# Side-chain substitutions in a nanobody modelled against a SPOR domain

The site on this SPOR domain-containing protein from Rhodobacterales posed a problem of mixed chemistry. Small and hydrophobic side chains on its strands and a neighboring helix lay among arginines and aspartates, so a binder had to cover nonpolar surface while accommodating both signs of charge.

Target sequence: MKASLSAEDAAVTAAIDAVSRQLSAAVTREVPADTIPKGTRLVQLGAFDSPEIAREQWDKLNRRFAVYLGSKDRVVQKATSGGRVFYRLRAMGFEDIADARRFCSALVSEKADCIPVVTR

Starting nanobody (VHH): QVQLVESGGGLVQAGGSLRLSCAASGRTDYIKTMGWFRQAPGKERESVAAIRWSDGSTHYADSVKGRFTISRDNSKNTVYLQMNSLKPEDTAVYYCAATNLSRFLGEEDYLYWGQGTQVTVSS

Predicted starting complex, target first:
């Protein structure tokens, strides 16, 4: 039995995805949220049920938006809302609010979640 | 640029009902979640209810479950908060809020805010 051409294409795509994931993890810097100075401009990319899910989403976004996200630091911030624990996924590395807004404009135009935020 | 305008607040006796409305205008096609918050005098602002645009899923604070219902119109430009069986502890300024995030958490996750509408529930 011969493997179909789509099966070979899927294997190559999976291999490229695996290498891209490994390279992204090797260069991704994560900044602990409690070390970030007050008034720092960040963007928020979502909120998730665990830090592992938040980091998986970062990797997906970084593959899709490497031009914008590849130079940014990952921040995973624990938060509580209505008695439930969540993990905010944020990016650090913006000079000011205009920089964060330009970043978010690029992501939202491609249907990705993004809001500019400021640390307290 | 999104503007949010609340309406429907007022004075009502305990056990009564009110329906709040929030009209959104501007770049509303980027909005992914809308919600209601409230702030009673001397207290922190708290989440009341939220609705996600993509699947219509809703979330409620425990203190309002079964009494309040969040909904939206077919045009996706207006959200409502139906408040039934009102209690004096529901007295607060109610704020409409919106965000470009699909997951709805606390107030710092909301980008746009209305000016608020007063709800007063008398004994």
């Amino acid at each position: 039995m011969k493997a179909s051409l789509s099966a070979e294409d899927a294997a190559v795509t999976a291999a490229i995805d695996a290498v891209s994931r490994q390279l992204s993890a090797a260069v991704t810097r994560e900044v602990p949220a409690d070390t970030i100075p007050k008034g720092t401009r960040l963007v928020q990319l979502g909120a998730f049920d665990s830090p592992e899910i938040a980091r998986e989403q970062w990797d997906k976004l970084n593959r899709r938006f490497a031009v914008y996200l590849g130079s940014k630091d990952r921040v995973v911030q624990k938060a509580t809302s209505g008695g439930r624990v969540f993990y905010r996924l944020r990016a650090m590395g913006f000079e000011d609010i205009a920089d964060a807004r330009r970043f978010c404009s690029a992501l939202v135009s491609e249907k990705a979640d993004c809001i500019p935020v400021v640390t307290r | 640029q999104v503007q949010l305008v609340e309406s429907g607040g007022g004075l009502v006796q305990a056990g009564g009902s009110l329906r709040l409305s929030c009209a959104a205008s501007g770049r509303t096609d980027y909005i992914k979640t809308m919600g209601w918050f409230r702030q009673a005098p001397g207290k922190e602002r708290e989440s009341v209810a939220a609705i996600r645009w993509s699947d219509g899923s809703t979330h409620y604070a425990d203190s309002v479950k079964g009494r309040f219902t969040i909904s939206r119109d077919n045009s996706k430009n207006t959200v409502y908060l139906q408040m039934n069986s009102l209690k004096p502890e529901d007295t607060a300024v109610y704020y409409c809020a919106a965000t470009n995030l699909s997951r709805f958490l606390g107030e710092e996750d909301y980008l746009y805010w209305g000016q608020g509408t007063q709800v007063t529930v008398s004994s």

All structures and outcomes came from computational prediction, with no assay behind them. Residues were numbered sequentially along each chain, not by an antibody scheme. Binder positions 30 to 32 lay in CDR1, and 99 to 111 in CDR3. Each round altered the current lead, initially the starting nanobody, and was compared with it.

## Round 1: S102G

Binder S102 hydrogen-bonded to D113, in a target loop, through both its backbone and its side chain. With glycine there, predicted affinity was far lower, and the complex could not be modelled reliably. Glycine removes the hydroxyl and frees the backbone, which may have loosened this stretch of CDR3.

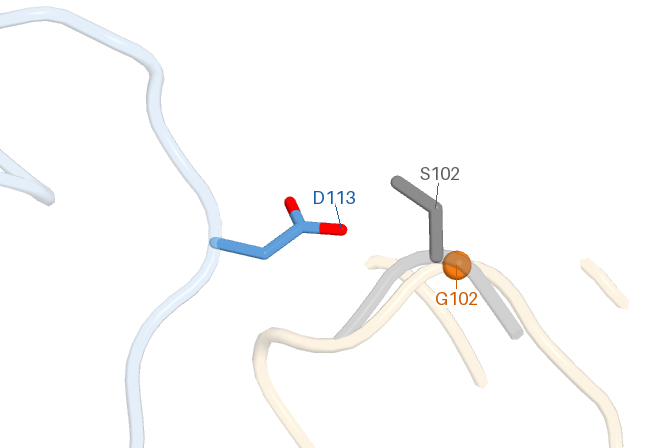
S102G beside target D113, with the old side chain in gray, the new one in orange and target residues in blue. In every panel, a dashed line is a polar contact in that particular model; the discussion ignores those that don't recur across predictions.

## Round 2: K32I + N100F

Binder K32 formed a salt bridge with target D113 and a hydrogen bond to the backbone of target K111. Binder N100 only grazed target V108, D113, C114 and I115. The variant was predicted to bind far more weakly and had no dependable binding geometry. Isoleucine can make neither of lysine's polar interactions, a plausible cause, although the phenylalanine could also have contributed.

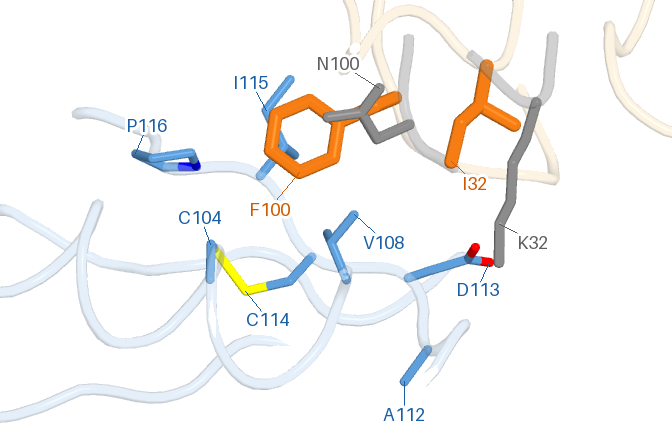
N100F and K32I near target V108, D113, C114 and I115.

## Round 3: R103M + E108D

Binder R103 rested on target A47 and paired with D49, while binder E108 lay against target R88 and formed salt bridges with R88 and R90. The combination was computed to be unfavorable. Methionine kept the A47 contact but had no charge to offer D49, and the shorter aspartate turned to target R120. Binder L105 also left A47. Disruption of either set of ion pairs could explain the result.

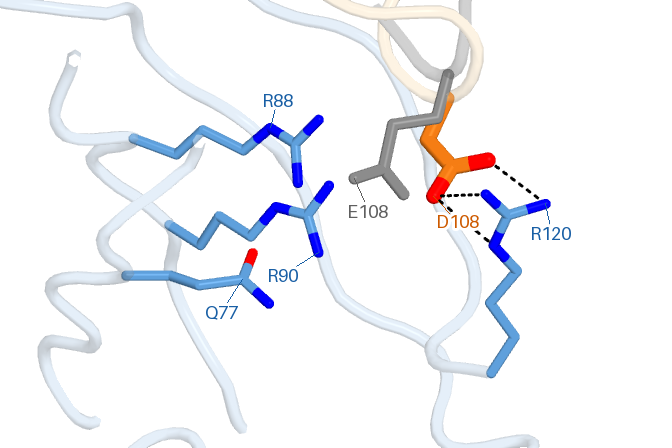
E108D with target Q77, R88, R90 and R120.

## Round 4: L101G + R103L

Binder L101 sat against target Q44, D113, C114 and I115, and binder R103 bridged to target D49. Predicted binding was far worse, with no trustworthy placement of the nanobody. Removing a central hydrophobic side chain and a complementary charge together probably left CDR3 too little to hold, but their shares could not be separated.

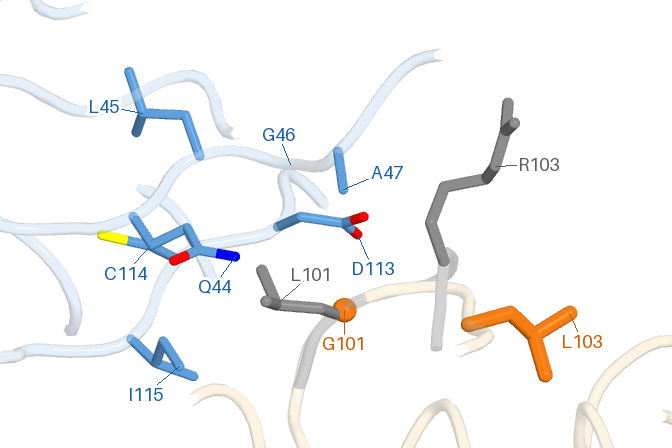
L101G and R103L laid onto the earlier design's pose, near target Q44, A47, D113 and I115.

## Round 5: I31V + Y110F

Neither binder I31 nor binder Y110 made persistent contact with the target. The variant was predicted to bind far more tightly and became the current lead. The new residues also stayed off the target, but binder L105 gained packing against target S81 and R88, while binder E108 lost its salt bridge to target R90. Trimming a methyl and a hydroxyl may have let the loops settle differently; the contacts did not show which substitution mattered.

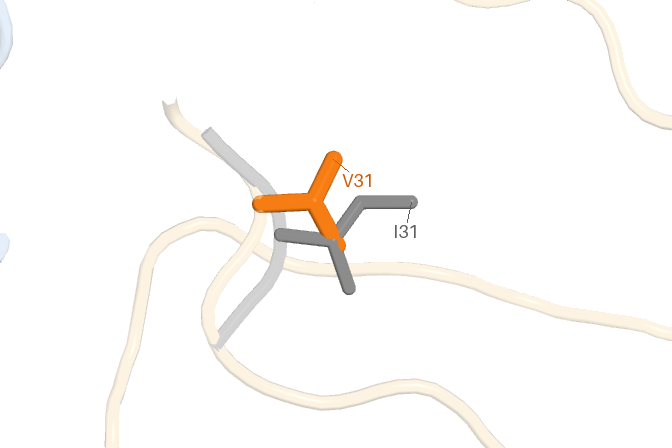
I31V, with no target residue close enough to be drawn.

## Round 6: L105Y

Binder L105 nestled among target A47, S81, F86 and R88, with a backbone hydrogen bond to S81. Tyrosine was computed to be strongly unfavorable. It kept that bond and the contacts with A47 and F86, but reached target R84 in place of packing against S81 and R88. Binder R103 also came away from A47. The long, flat ring apparently fitted this patch less well than branched leucine.

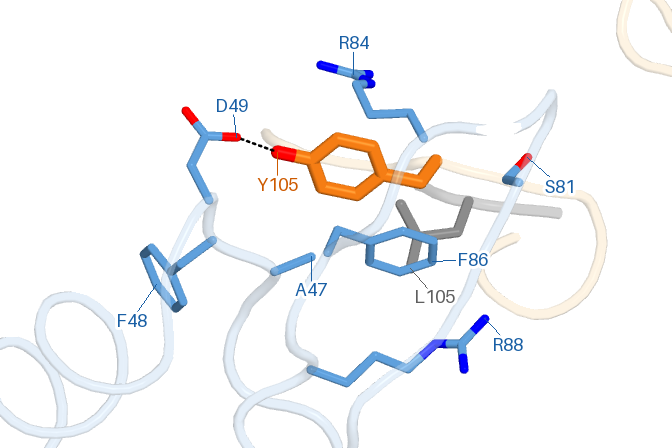
L105Y among target A47, S81, R84, F86 and R88.

## Round 7: Y30F + R103K

Binder Y30 leaned on the target helix at V108 and S109. Binder R103 lay across target A47 and F86 and paired with D49. Predicted affinity was much lower for the variant. Phenylalanine touched only V108, and lysine only A47. Although lysine kept the positive charge, the salt bridge disappeared, suggesting that arginine's reach and flat guanidinium group mattered. The missing tyrosine hydroxyl may have added to the cost.

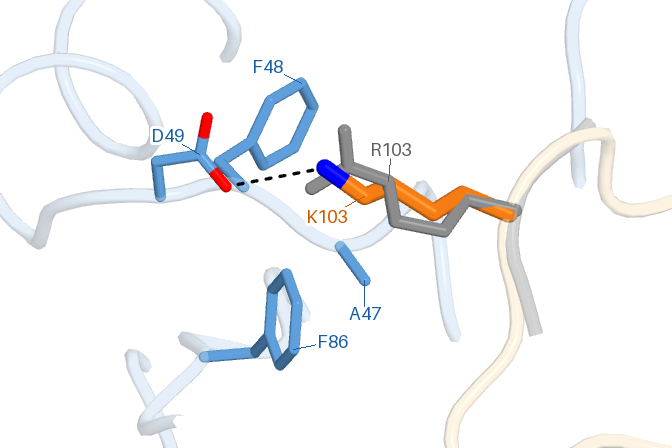
R103K beside target A47, F48, D49 and F86.

## Round 8: R103Y + D109H

Binder R103 paired with target D49, while binder D109 paired with target R88 and hydrogen-bonded to Q44. This variant was predicted to bind far worse, and its position on the target was uncertain. Both substitutions replaced a complementary charge with a largely neutral ring, so lost electrostatic pairing was a likely cause.

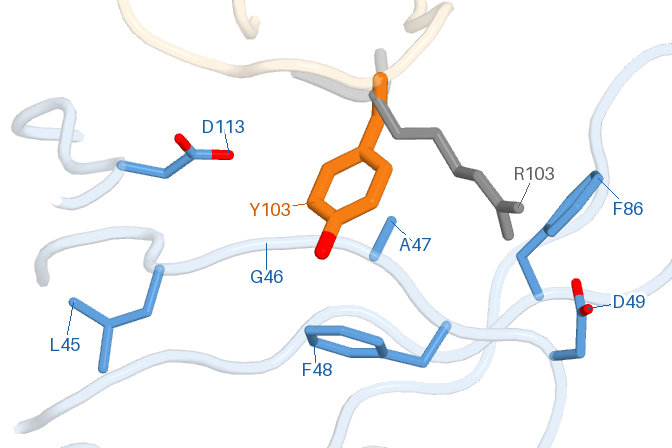
R103Y laid onto the earlier design's pose, near target A47, D49, F86 and D113.

## Round 9: N100F + D109E

Binder N100 skimmed the target around V108 and I115, and binder D109 engaged target Q44 and R88. Predicted affinity was lower. Phenylalanine settled against V108 and I115, and glutamate kept both polar interactions while adding packing against Q44. Binder E108, however, no longer packed against R88. The longer acid may have displaced its neighbor, or the phenyl ring may have been too bulky; the added contacts did not compensate.

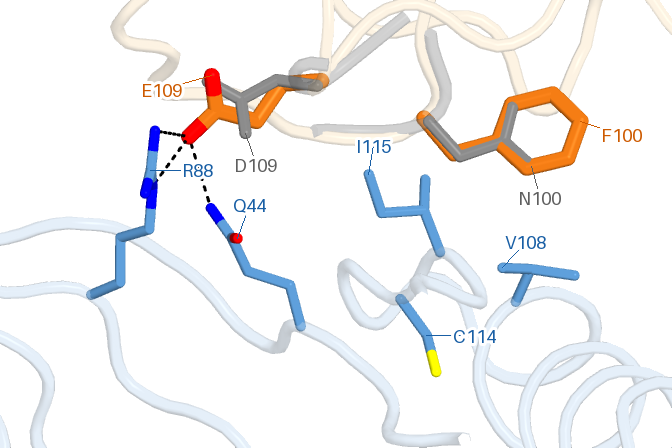
D109E and N100F with target Q44, R88, V108, C114 and I115.

## Round 10: N100H

Binder N100 still made only glancing contact with target V108, D113, C114 and I115. With histidine as the sole substitution, the nanobody was predicted to bind better, and this design became the current lead. The imidazole lay against V108 and I115. A compact ring probably covered these hydrophobic side chains better than asparagine did, while remaining polar enough for the neighboring loop.

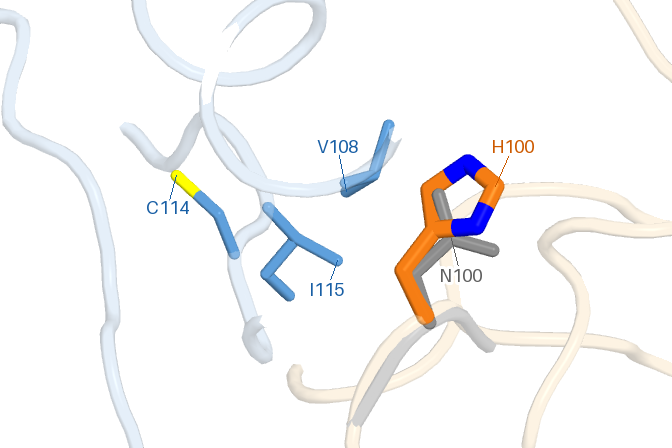
N100H beside target V108, C114 and I115.

## Round 11: T99P + L105V

Binder T99 brushed target I115, and binder L105 occupied the patch formed by target A47, S81, F86 and R88. The pair was computed to be highly unfavorable, and no reliable complex emerged. Proline could have distorted the base of CDR3, and valine could have underfilled the patch.

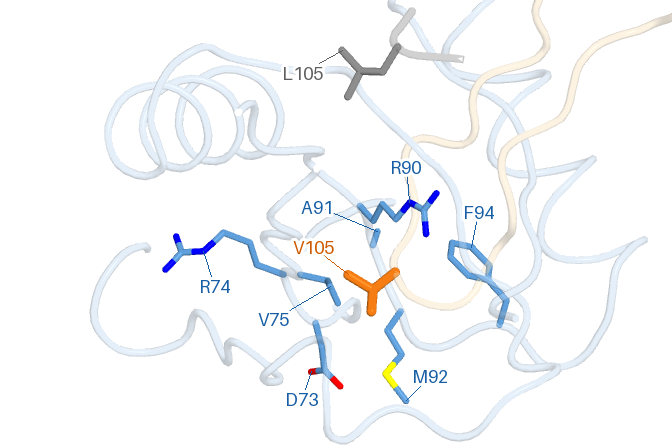
L105V laid onto the earlier design's pose, near target R74, V75, R90 and M92.

## Round 12: Y30I

Binder Y30 covered target V108 and S109. The isoleucine variant was predicted to bind more weakly. It retained V108 but not S109, as phenylalanine had in round 7. Hydrophobicity thus seemed sufficient for touching the valine, whereas spanning both helix residues appeared to need tyrosine's length or polar tip.

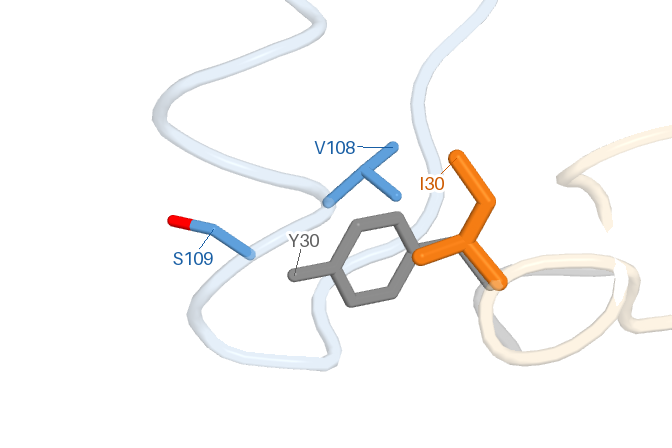
Y30I next to target V108 and S109.

## Round 13: H100M + L105V

Binder H100 lay against target V108 and I115, and binder L105 against target A47, S81, F86 and R88. Predicted affinity was far lower. Methionine kept histidine's partners. Valine held F86, R88 and the backbone bond to S81, but traded packing on A47 and S81 for target A79. Binder E108 regained its salt bridge with target R90. The shorter side chain at 105 was a reasonable suspect, though methionine's effect was not isolated.

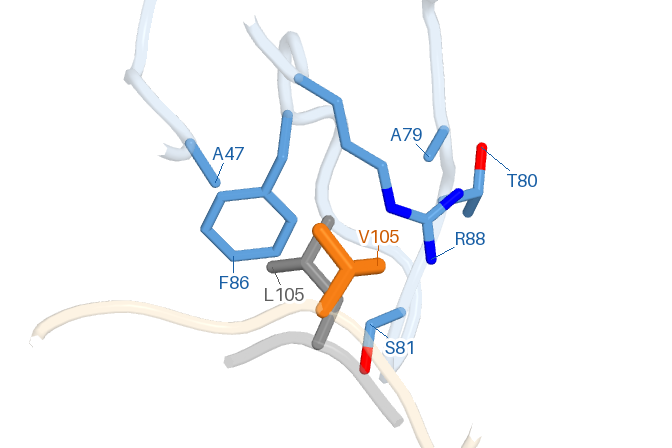
L105V among target A47, A79, S81, F86 and R88.

## Round 14: F104P + E107D

Binder F104 and E107 had no consistent partners on the target. Together, the substitutions were computed to be favorable, and they were carried forward in the current lead. Neither new residue made a lasting target contact, so the contacts offered no explanation. Proline may have stiffened CDR3 in a useful shape, but the aspartate could also have been responsible.

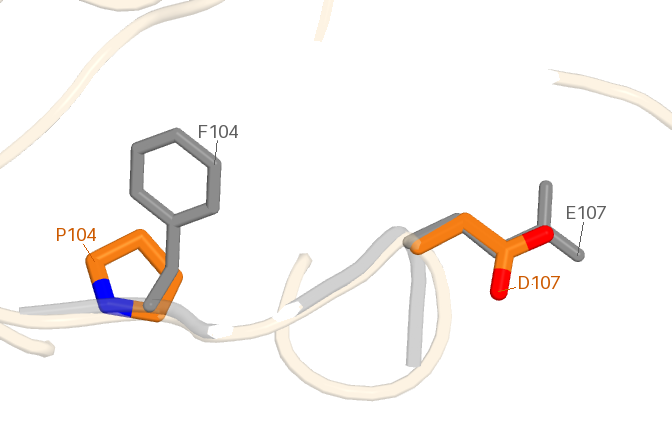
E107D and F104P, with no target residue near enough to be drawn.

## Round 15: Y30L + L101N

Binder Y30 spanned target V108 and S109, and binder L101 contacted target Q44, D113, C114 and I115. The variant was predicted to bind worse. Leucine at 30 kept only V108, and asparagine at 101 only I115. Salt bridges appeared from binder D107 to target R120 and from binder E108 to target R90, but these apparently did not offset the thinner packing.

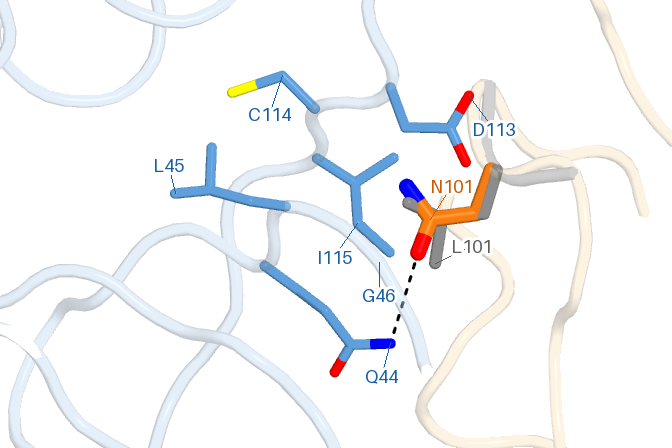
L101N near target Q44, D113, C114 and I115.

## Round 16: T99Y

Binder T99 made only marginal contact with target I115. Tyrosine gave a much lower predicted affinity and no credible docked arrangement. As with proline in round 11, the replacement may have disturbed the base of CDR3, here through bulk. A light contact did not necessarily mean spare room.

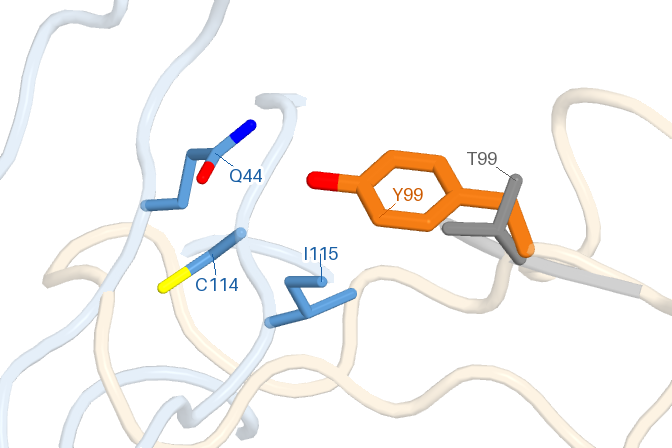
T99Y laid onto the earlier design's pose, near target Q44, C114 and I115.

## Round 17: S102E + L111S

Binder S102 hydrogen-bonded to target D113 through backbone and side chain, and binder L111 rested on target I115 and P116. Predicted affinity was essentially unchanged, and the current lead was retained. Glutamate kept the backbone bond but placed a negative charge near D113, while serine scarcely reached I115. The contacts did not explain this tolerance. Set beside round 1, it suggested that backbone geometry at 102 mattered more than the hydroxyl.

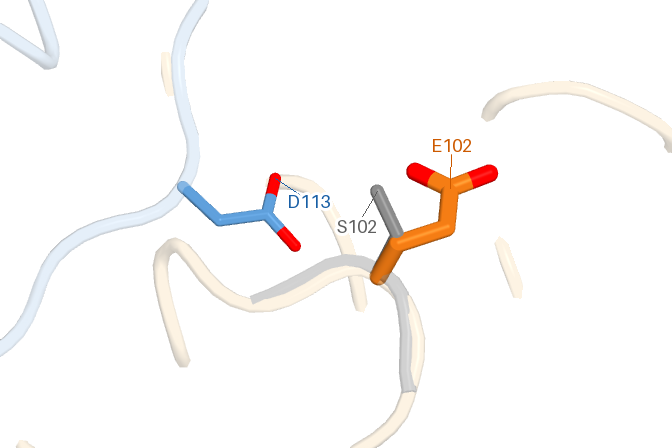
S102E beside target D113.

## The final design

The best design came from round 14. It carried I31V + N100H + F104P + E107D + Y110F and was predicted to bind far more tightly than the starting nanobody, with a confidently modelled interface.

Final sequence: QVQLVESGGGLVQAGGSLRLSCAASGRTDYVKTMGWFRQAPGKERESVAAIRWSDGSTHYADSVKGRFTISRDNSKNTVYLQMNSLKPEDTAVYYCAATHLSRPLGDEDFLYWGQGTQVTVSS

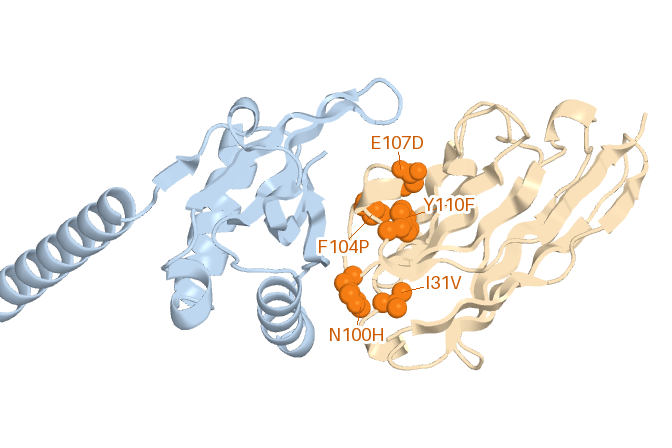
The whole final complex, with the target in pale blue, the binder in pale orange and the side chains that differ from the start as orange spheres.

## What the predictions favored at this site

The predictions favored close-fitting packing: binder L105 against target A47, S81, F86 and R88, binder L101 against target Q44 and D113 through I115, binder H100 over target V108 and I115, and binder Y30 across target V108 and S109. Single substitutions supported the choices at 30, 100 and 105.

Complementary charges surrounded this packing. Binder K32 paired with target D113, binder R103 with target D49, binder D109 with target R88, and binder E108 with target R88 and R120. These were only altered in combinations, so their individual importance remained inferred. Backbone hydrogen bonds from binder 102 to target D113 and binder 105 to target S81 also persisted, whereas binder L111 appeared more dispensable.

The predictions argued against glycine at binder position 102, bulk at 99, tyrosine at 105 and isoleucine at 30. Less directly, they disfavored shrinking 101 or 105, or replacing the charged residues, even with the same charge. Beyond histidine at 100, they favored changes off the contact surface, V31 with F110 and P104 with D107, which left the main contacting side chains in place.